# Mutating a minibinder against an Aspergillus crystallin-domain protein

The target was the beta/gamma crystallin 'Greek key' domain-containing protein from Aspergillus.

Target sequence: MRSSSFLILATALLPSAFARILSEVGTLYSGPNANGYKQWAKIDGRCRRLNPRLAENVGSLYIGEGASCDLFEDTRCEKYVYEVKPTGEDNLFDSGVGYISNSVRCDYFKDVYRVQDF

Starting binder, the first reference: MSLREELIELADRYLEILESSPDPEAAFAELQRLVREAIERFKAERGMEPDDFFDELQQVMYEVDPEDEENIVIMMAVFLVVEEQ

Folding the sequences together gives this model.
């Protein structure tokens, strides 16, 4: 057991802060089913390069209701690949998307009430 | 001081706080204070806006030390401080 195990327990002891952050980011994992290395992408419409552990290696992605994350083949969000909708995807390797993604952009849905536009 | 050196300093300071006081909420509040000071220094010295501090620090942390769990706690603190702006 490494000495940094206290920090794993510390995240478990800060549940309200953690829950708030999770509601405001998309969470990417290098393995399926929320395993492996993690990257947070703020839900703000900005393009984010995937970190070296997740570039072409995105196993899963989770996003809360009201938002989605787009995955792109290039590092500058120009070559669209796939949209991950709420509440996420447990395995992006099954479709091959996770092997070719190099950037991510998460944003809130627009026109949430357009279906009611009469 | 580089973002790499700042990451190392924040991690070292947080571990010291936890070792001297195991109250995680108080330790996290002190970490947030240190993060505010870092953000102000980087803004004053480099013109780095708080949102860019978050994005670039996360990249540095995963390039250098992707397995340390203190990265999660530090990024929580940075996120919350940035959202105060």
């Amino acid at each position: 057991m490494r000495s940094s195990s206290f920090l794993i327990l510390a995240t478990a002891l800060l549940p309200s802060a953690f829950a708030r952050i999770l509601s405001e980011v998309g969470t990417l994992y290098s393995g399926p089913n929320a395993n492996g290395y993690k990257q947070w992408a703020k839900i703000d419409g900005r393009c984010r390069r995937l970190n070296p552990r997740l570039a072409e290696n995105v196993g899963s992605l989770y996003i809360g209701e009201g938002a989605s994350c787009d995955l792109f083949e290039d590092t500058r969000c120009e070559k669209y690949v796939y949209e991950v909708k709420p509440t996420g995807e447990d395995n992006l390797f099954d479709s091959g998307v996770g092997y070719i993604s190099n950037s991510v952009r998460c944003d809130y849905f627009k026109d949430v009430y357009r279906v009611q536009d009469f | 001081m580089s973002l790499r050196e700042e990451l190392i300093e924040l991690a070292d300071r947080y571990l010291e706080i936890l070792e001297s006081s195991p109250d995680p909420e108080a330790a996290f509040a002190e970490l947030q204070r240190l993060v505010r000071e870092a953000i102000e220094r980087f803004k004053a010295e480099r013109g780095m806006e708080p949102d860019d501090f978050f994005d670039e620090l996360q990249q540095v942390m995963y390039e250098v030390d992707p397995e340390d769990e203190e990265n999660i706690v530090i990024m929580m603190a940075v996120f919350l401080v940035v959202e105060e702006q």

All structures and effects described here were predicted by computation, and none was tested experimentally.

## p.Leu15Val + p.Glu69Ala

Binder Leu15, in helix 1, lay against target Leu7, and binder Glu69, in helix 4, against target Ile8. The form with both side chains shortened was predicted to grip the target far less tightly and was dropped.

No reliable bound arrangement emerged. Shorter side chains may have covered these nonpolar target residues poorly, although neither mutation was examined alone.

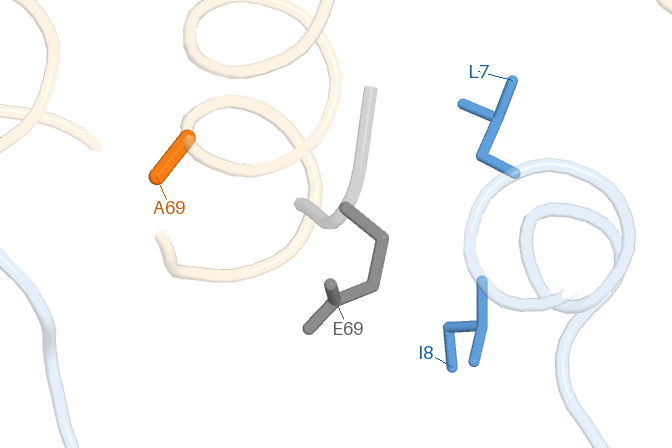
p.Glu69Ala overlaid on the reference pose near target Leu7 and Ile8, with the old side chain gray, the new one orange and target residues blue. In every panel, a dashed line is a polar contact in that particular model; the text counts only contacts that most of the models share.

## p.Glu25Val + p.Glu70Asp

Binder Glu25, in helix 2, only grazed target Leu14, as Glu70 in helix 4 did target Leu7. These mutations strongly disfavored predicted binding, so the reference stood.

The variant could not be placed with confidence, and such faint original contacts did not explain the loss. Valine and aspartate both suit helices less well than glutamate, so the binder's fold may have suffered.

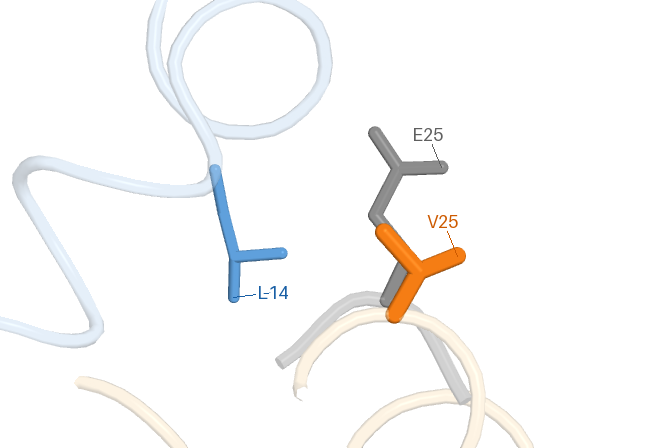
p.Glu25Val overlaid on the reference pose beside target Leu14.

## p.Glu63Lys + p.Glu67Ala + p.Glu70Met + p.Phe79Arg

Binder Glu63, in helix 3, rested on target Pro52, loop residue Glu67 hydrogen-bonded to target Tyr37, and Glu70 skimmed target Leu7. Binder Phe79, in helix 4, sat among target Ile21, Glu24, Val25 and Lys42. Placed in the reference, the mutations shifted modelled binding very unfavorably and were discarded.

The complex was too uncertain to give new contacts. Arginine plausibly fitted the partly nonpolar site of Phe79 poorly, but three acidic groups also disappeared.

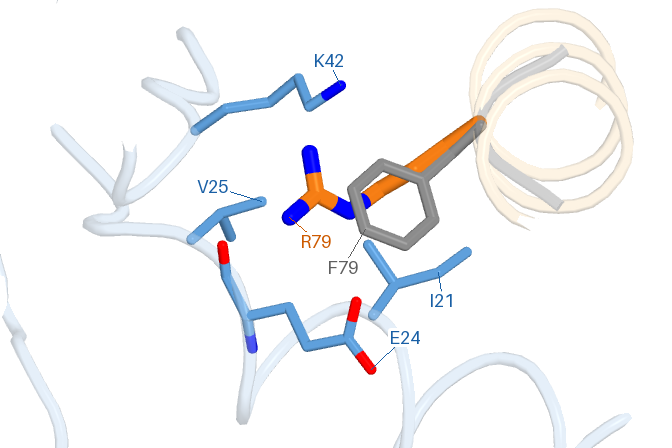
p.Phe79Arg overlaid on the reference pose among target Ile21, Glu24, Val25 and Lys42.

## p.Tyr14Thr + p.Phe54Tyr + p.Glu63Asp + p.Glu83Arg

Binder Tyr14, in helix 1, brushed target Ala10, while Phe54 and Glu63 in helix 3 met target Lys42 and Pro52, respectively. Binder Glu83, in helix 4, formed a salt bridge with target Lys42 close to the like-charged target Glu24. This form was predicted to hold the target much less tightly and was not kept.

No dependable pose resulted. Arginine at 83 might have traded repulsion from target Glu24 for repulsion from Lys42, though its share of the loss was unknown.

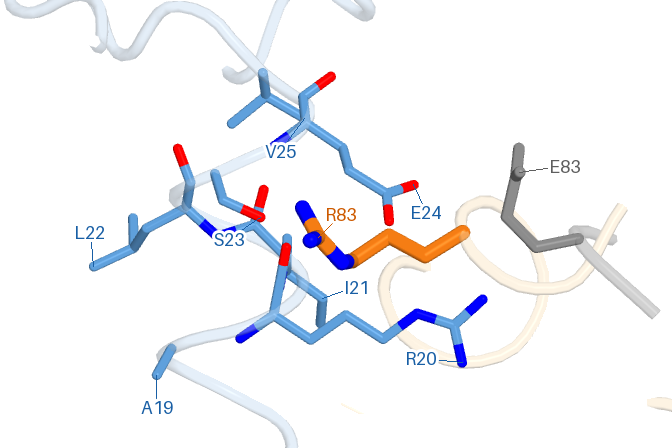
p.Glu83Arg overlaid on the reference pose beside target Ala19 through Val25.

## p.Glu63Lys + p.Glu67Ala + p.Glu70Ala + p.Glu83Gln

These four binder glutamates contacted target Pro52, Tyr37, Leu7 (faintly) and Lys42, respectively. Replacing them heavily disfavored computed binding, leaving the reference unchanged.

The binder's position became uncertain. Much of the facing target surface was basic, so removing so much negative charge probably weakened electrostatic attraction.

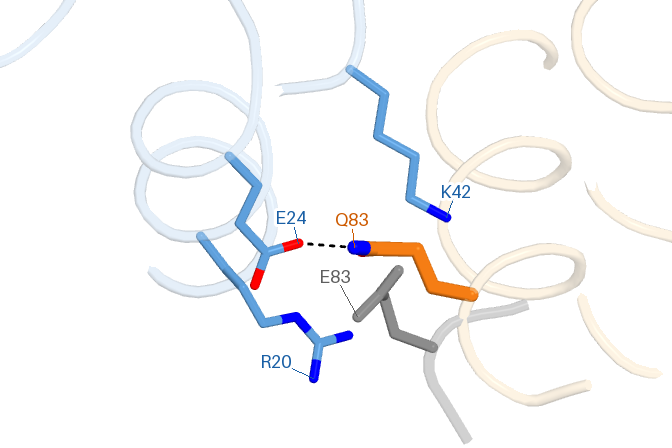
p.Glu83Gln with target Arg20, Glu24 and Lys42.

## p.Glu67Ala + p.Glu70Asp

Binder Glu67 both leaned on and hydrogen-bonded to target Tyr37, whereas binder Glu70 hardly reached target Leu7. Introduced into the reference, the pair shifted predicted binding unfavorably and was set aside.

Again there was no trustworthy pose. Alanine cannot make a side-chain hydrogen bond, but each mutation had also appeared in other unfavorable combinations, so either could have contributed.

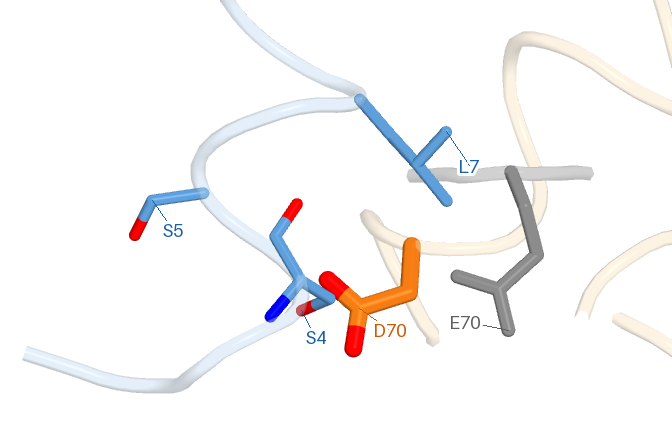
p.Glu70Asp overlaid on the reference pose near target Ser4, Ser5 and Leu7.

## p.Asp68Ser

Binder Asp68 lay in the loop before helix 4 and had no lasting contact with the target. The p.Asp68Ser form was predicted to grip more tightly and became the reference.

Ser68 made no steady contact either, and binder Glu63 and Ile72 lost their packing against target Pro52 and Lys38, respectively. The contacts thus did not explain the gain. Serine may have eased charge crowding in this acidic stretch.

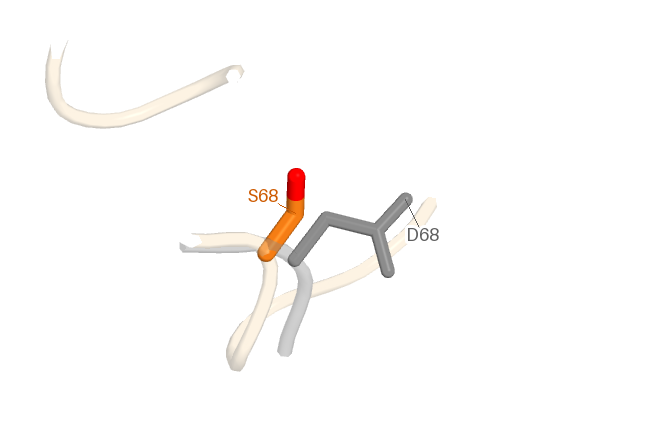
p.Asp68Ser, with no target residue near enough to be drawn.

## p.Glu19Asn + p.Gln58Glu + p.Glu70Ala + p.Phe79Ile

Binder Glu19, in helix 1, had no regular partner, while Gln58 in helix 3 touched target Gln39 and Trp40 and hydrogen-bonded to the latter's backbone. Binder Glu70 now rested on target Leu7, and binder Phe79 kept its site between target Ile21 and Lys42. Together the mutations strongly disfavored modelled binding and were rejected.

New contacts could not be assigned. Possible costs included the loss of glutamine's hydrogen-bond donor at 58 and of the broad aromatic face at 79.

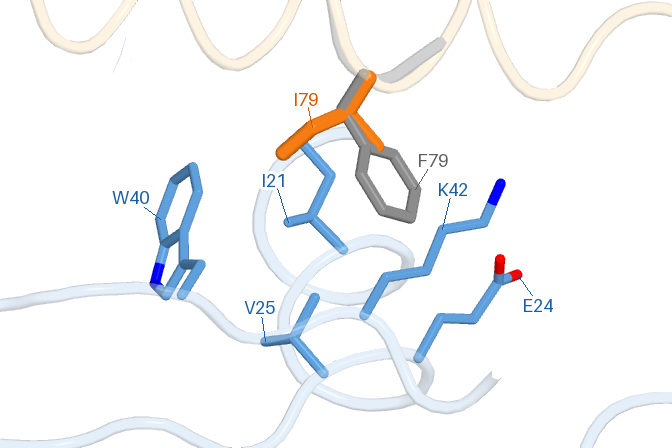
p.Phe79Ile overlaid on the reference pose among target Ile21, Glu24, Val25, Trp40 and Lys42.

## p.Glu25Thr + p.Met76Arg

Binder Glu25 lightly touched target Leu13 and Leu14. Binder Met76, in helix 4, nestled among target Leu14, Ala17, Phe18, Ile21 and Trp40. Placed in the reference, these mutations moved predicted binding sharply for the worse and were dropped.

No convincing complex formed. Putting a charge into that hydrophobic cluster was a likely penalty, although a β-branched residue at 25 had accompanied a large loss before.

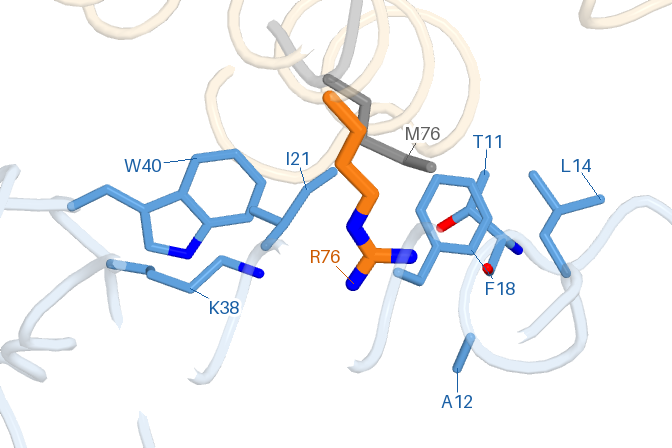
p.Met76Arg with target residues including Leu14, Phe18, Ile21 and Trp40.

## p.Asp51Asn + p.Tyr62Met + p.Ile72Glu + p.Phe79Tyr

In binder helix 3, Asp51 formed salt bridges with target Lys42 and Arg46, and Tyr62 lay against target Lys38. In helix 4, Ile72 grazed that same lysine, and Phe79 contacted target Ile21, Glu24, Val25 and Lys42. This form was predicted to grip more tightly, and all four mutations entered the reference.

Binder Glu72 gained a salt bridge to target Lys38 and touched target Trp40. Binder Tyr79 retained most of the ring's packing and added a hydrogen bond to target Glu24. Binder Met62 met target Asn51 and Arg53, while the binder's own Asn51 only brushed the former salt-bridge partners. The new polar pairings plausibly outweighed those lost, but no single mutation could be credited.

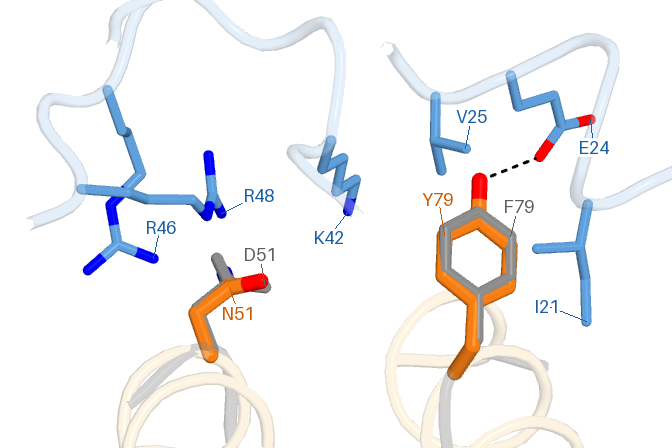
p.Phe79Tyr and p.Asp51Asn with target Ile21, Glu24, Val25, Lys42, Arg46 and Arg48.

## p.Val73Ile

Binder Val73, in helix 4, made marginal contact with target Leu9 and Ala10. Within the binding region, p.Val73Ile disfavored predicted binding, so valine stayed.

Ile73 reached target Leu7, while binder Met62 lost its packing against target Arg53. Even one extra carbon may have nudged the partners out of register, so a new hydrophobic contact was no guarantee of improvement.

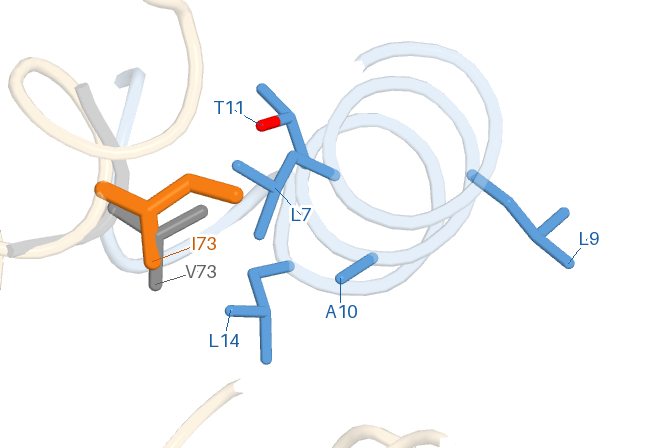
p.Val73Ile with target Leu7, Leu9, Ala10, Thr11 and Leu14.

## p.Glu49Asp + p.Leu57Phe

Neither binder Glu49, in the loop before helix 3, nor Leu57, within that helix, consistently touched the target. Added to the reference, the pair shifted computed binding very favorably and was carried forward.

Asp49 formed a salt bridge with target Arg46, and binder Met62 gained packing against target Gln39 while losing it against target Arg53. The shorter acid may have positioned its charge better. Phe57 made no steady target contact but might have improved the binder's internal packing, and the two contributions were not separated.

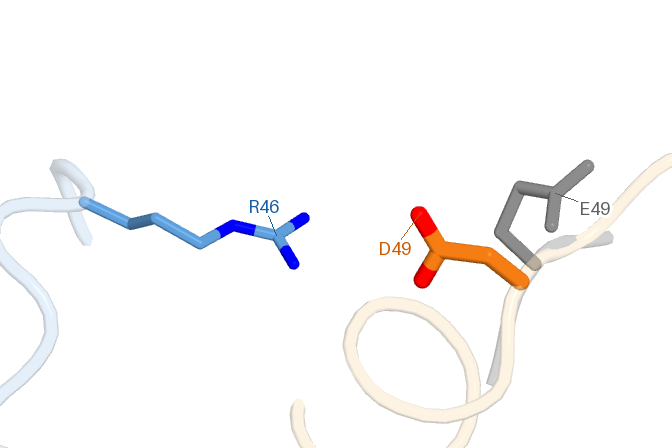
p.Glu49Asp with target Arg46.

## p.Pro24Arg

Binder Pro24, in helix 2, rested against target Leu9. The p.Pro24Arg form was predicted to grip about as tightly as the reference, which was retained.

Arg24 touched target Leu9 and Leu13 and hydrogen-bonded to the backbone of target Ser5, but binder Glu25 lost its contact with Leu13. These changes may have roughly cancelled.

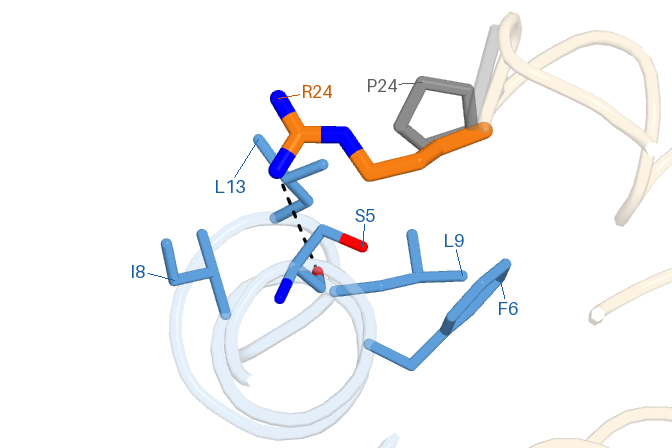
p.Pro24Arg with target Ser5, Phe6, Ile8, Leu9 and Leu13.

## p.Pro24Arg + p.Asn51Asp + p.Met62Phe + p.Glu72Asp

Binder Pro24 touched target Leu9, and binder Asn51 hydrogen-bonded to target Lys42. Binder Met62 lay across target Lys38, Gln39 and Asn51, while binder Glu72 paired with Lys38 and touched target Phe18. The combination strongly disfavored predicted binding and was discarded.

Arg24 met target Leu13. Asp51 regained salt bridges to target Lys42 and Arg46 but approached the like-charged target Asp44. Phe62 contacted target Trp40 instead of target Asn51, and Asp72 kept its salt bridge without reaching Phe18. Binder Gln59 also lost its hydrogen bond to the backbone of target Arg49. Repulsion and altered packing may have outweighed the added ion pairs; p.Pro24Arg, neutral alone, was a less likely cause.

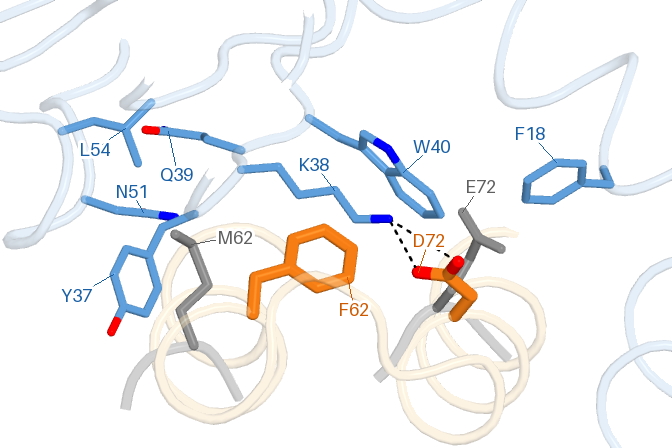
p.Met62Phe and p.Glu72Asp with target residues including Phe18, Lys38, Gln39, Trp40 and Asn51.

## p.Glu25Trp + p.Pro66Gln + p.Glu72Ser + p.Tyr79Lys

Binder Glu25 contacted target Leu13, and loop residue Pro66 lay against target Tyr37 and Arg53. Binder Glu72 paired with target Lys38, and binder Tyr79 hydrogen-bonded to target Glu24. Placed in the reference, the mutations shifted modelled binding very unfavorably and were not adopted.

The bound arrangement was unresolved. Serine could not preserve the salt bridge, and lysine at 79 would have replaced a ring with a positive charge near target Lys42; both were plausible costs.

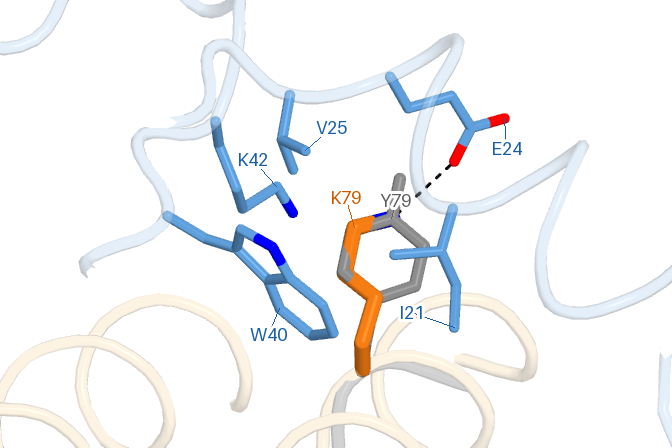
p.Tyr79Lys with target Ile21, Glu24, Val25, Trp40 and Lys42.

## p.Leu18Met + p.Pro66Arg + p.Tyr79Met + p.Val82Ile

Binder Leu18, in helix 1, touched target Phe6, and binder Pro66 met target Tyr37 and Arg53. In helix 4, Tyr79 sat among target Ile21, Glu24, Val25 and Lys42, the last of which Val82 skimmed. This form was predicted to grip far less tightly, and the reference stood.

Met18 kept its partner, but Arg66 and Ile82 had none. Met79 touched target Ile21, Trp40 and Lys42 without bonding to Glu24. Binder Asn51 and Glu83 lost their polar links to target Lys42, suggesting that disruption around this lysine added to the lost loop packing.

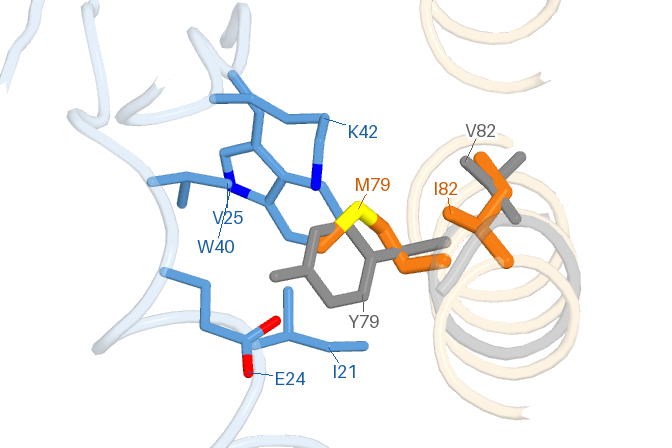
p.Tyr79Met and p.Val82Ile with target Ile21, Glu24, Val25, Trp40 and Lys42.

## The resulting design

The best design carried p.Glu49Asp + p.Asp51Asn + p.Leu57Phe + p.Tyr62Met + p.Asp68Ser + p.Ile72Glu + p.Phe79Tyr. It was predicted to bind far better than the starting binder, with a confidently modelled interface.

Its sequence: MSLREELIELADRYLEILESSPDPEAAFAELQRLVREAIERFKAERGMDPNDFFDEFQQVMMEVDPESEENEVIMMAVYLVVEEQ

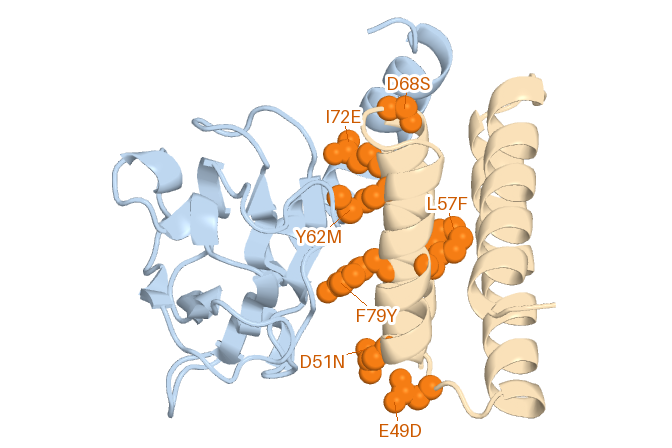
The whole complex, with the target pale blue, the binder pale orange and side chains that differ from the start as orange spheres.

## What the predictions favored

The predictions favored an interface carried mainly by binder helices 3 and 4. Its center called for nonpolar side chains: binder Met76 against target Leu14, Ala17, Phe18 and Ile21, and binder Phe54 and Met75 against target Trp40. An aromatic ring appeared preferable at binder position 79, where tyrosine also bonded to target Glu24. Binder Gln58 and Gln59 supplied hydrogen bonds to the target backbone, with flexible Met62 and compact Pro66 packing nearby.

Around this center, the favored design set acids against the target's basic residues. Binder Asp49 and Asp52 paired with target Arg46, while binder Asp55, Glu56, Glu72 and Glu83 paired with target Arg48, Arg49, Lys38 and Lys42, respectively. Placement seemed to matter more than total charge, since neutral serine was preferred at binder position 68 and asparagine was accommodated at 51.

The predictions argued against enlarging binder Val73 to isoleucine. Less directly, because the mutations came in groups, they also argued against a positive charge at binder position 76, a nonaromatic residue at 79, replacing Pro66, shortening Glu72 or removing several interface acids at once.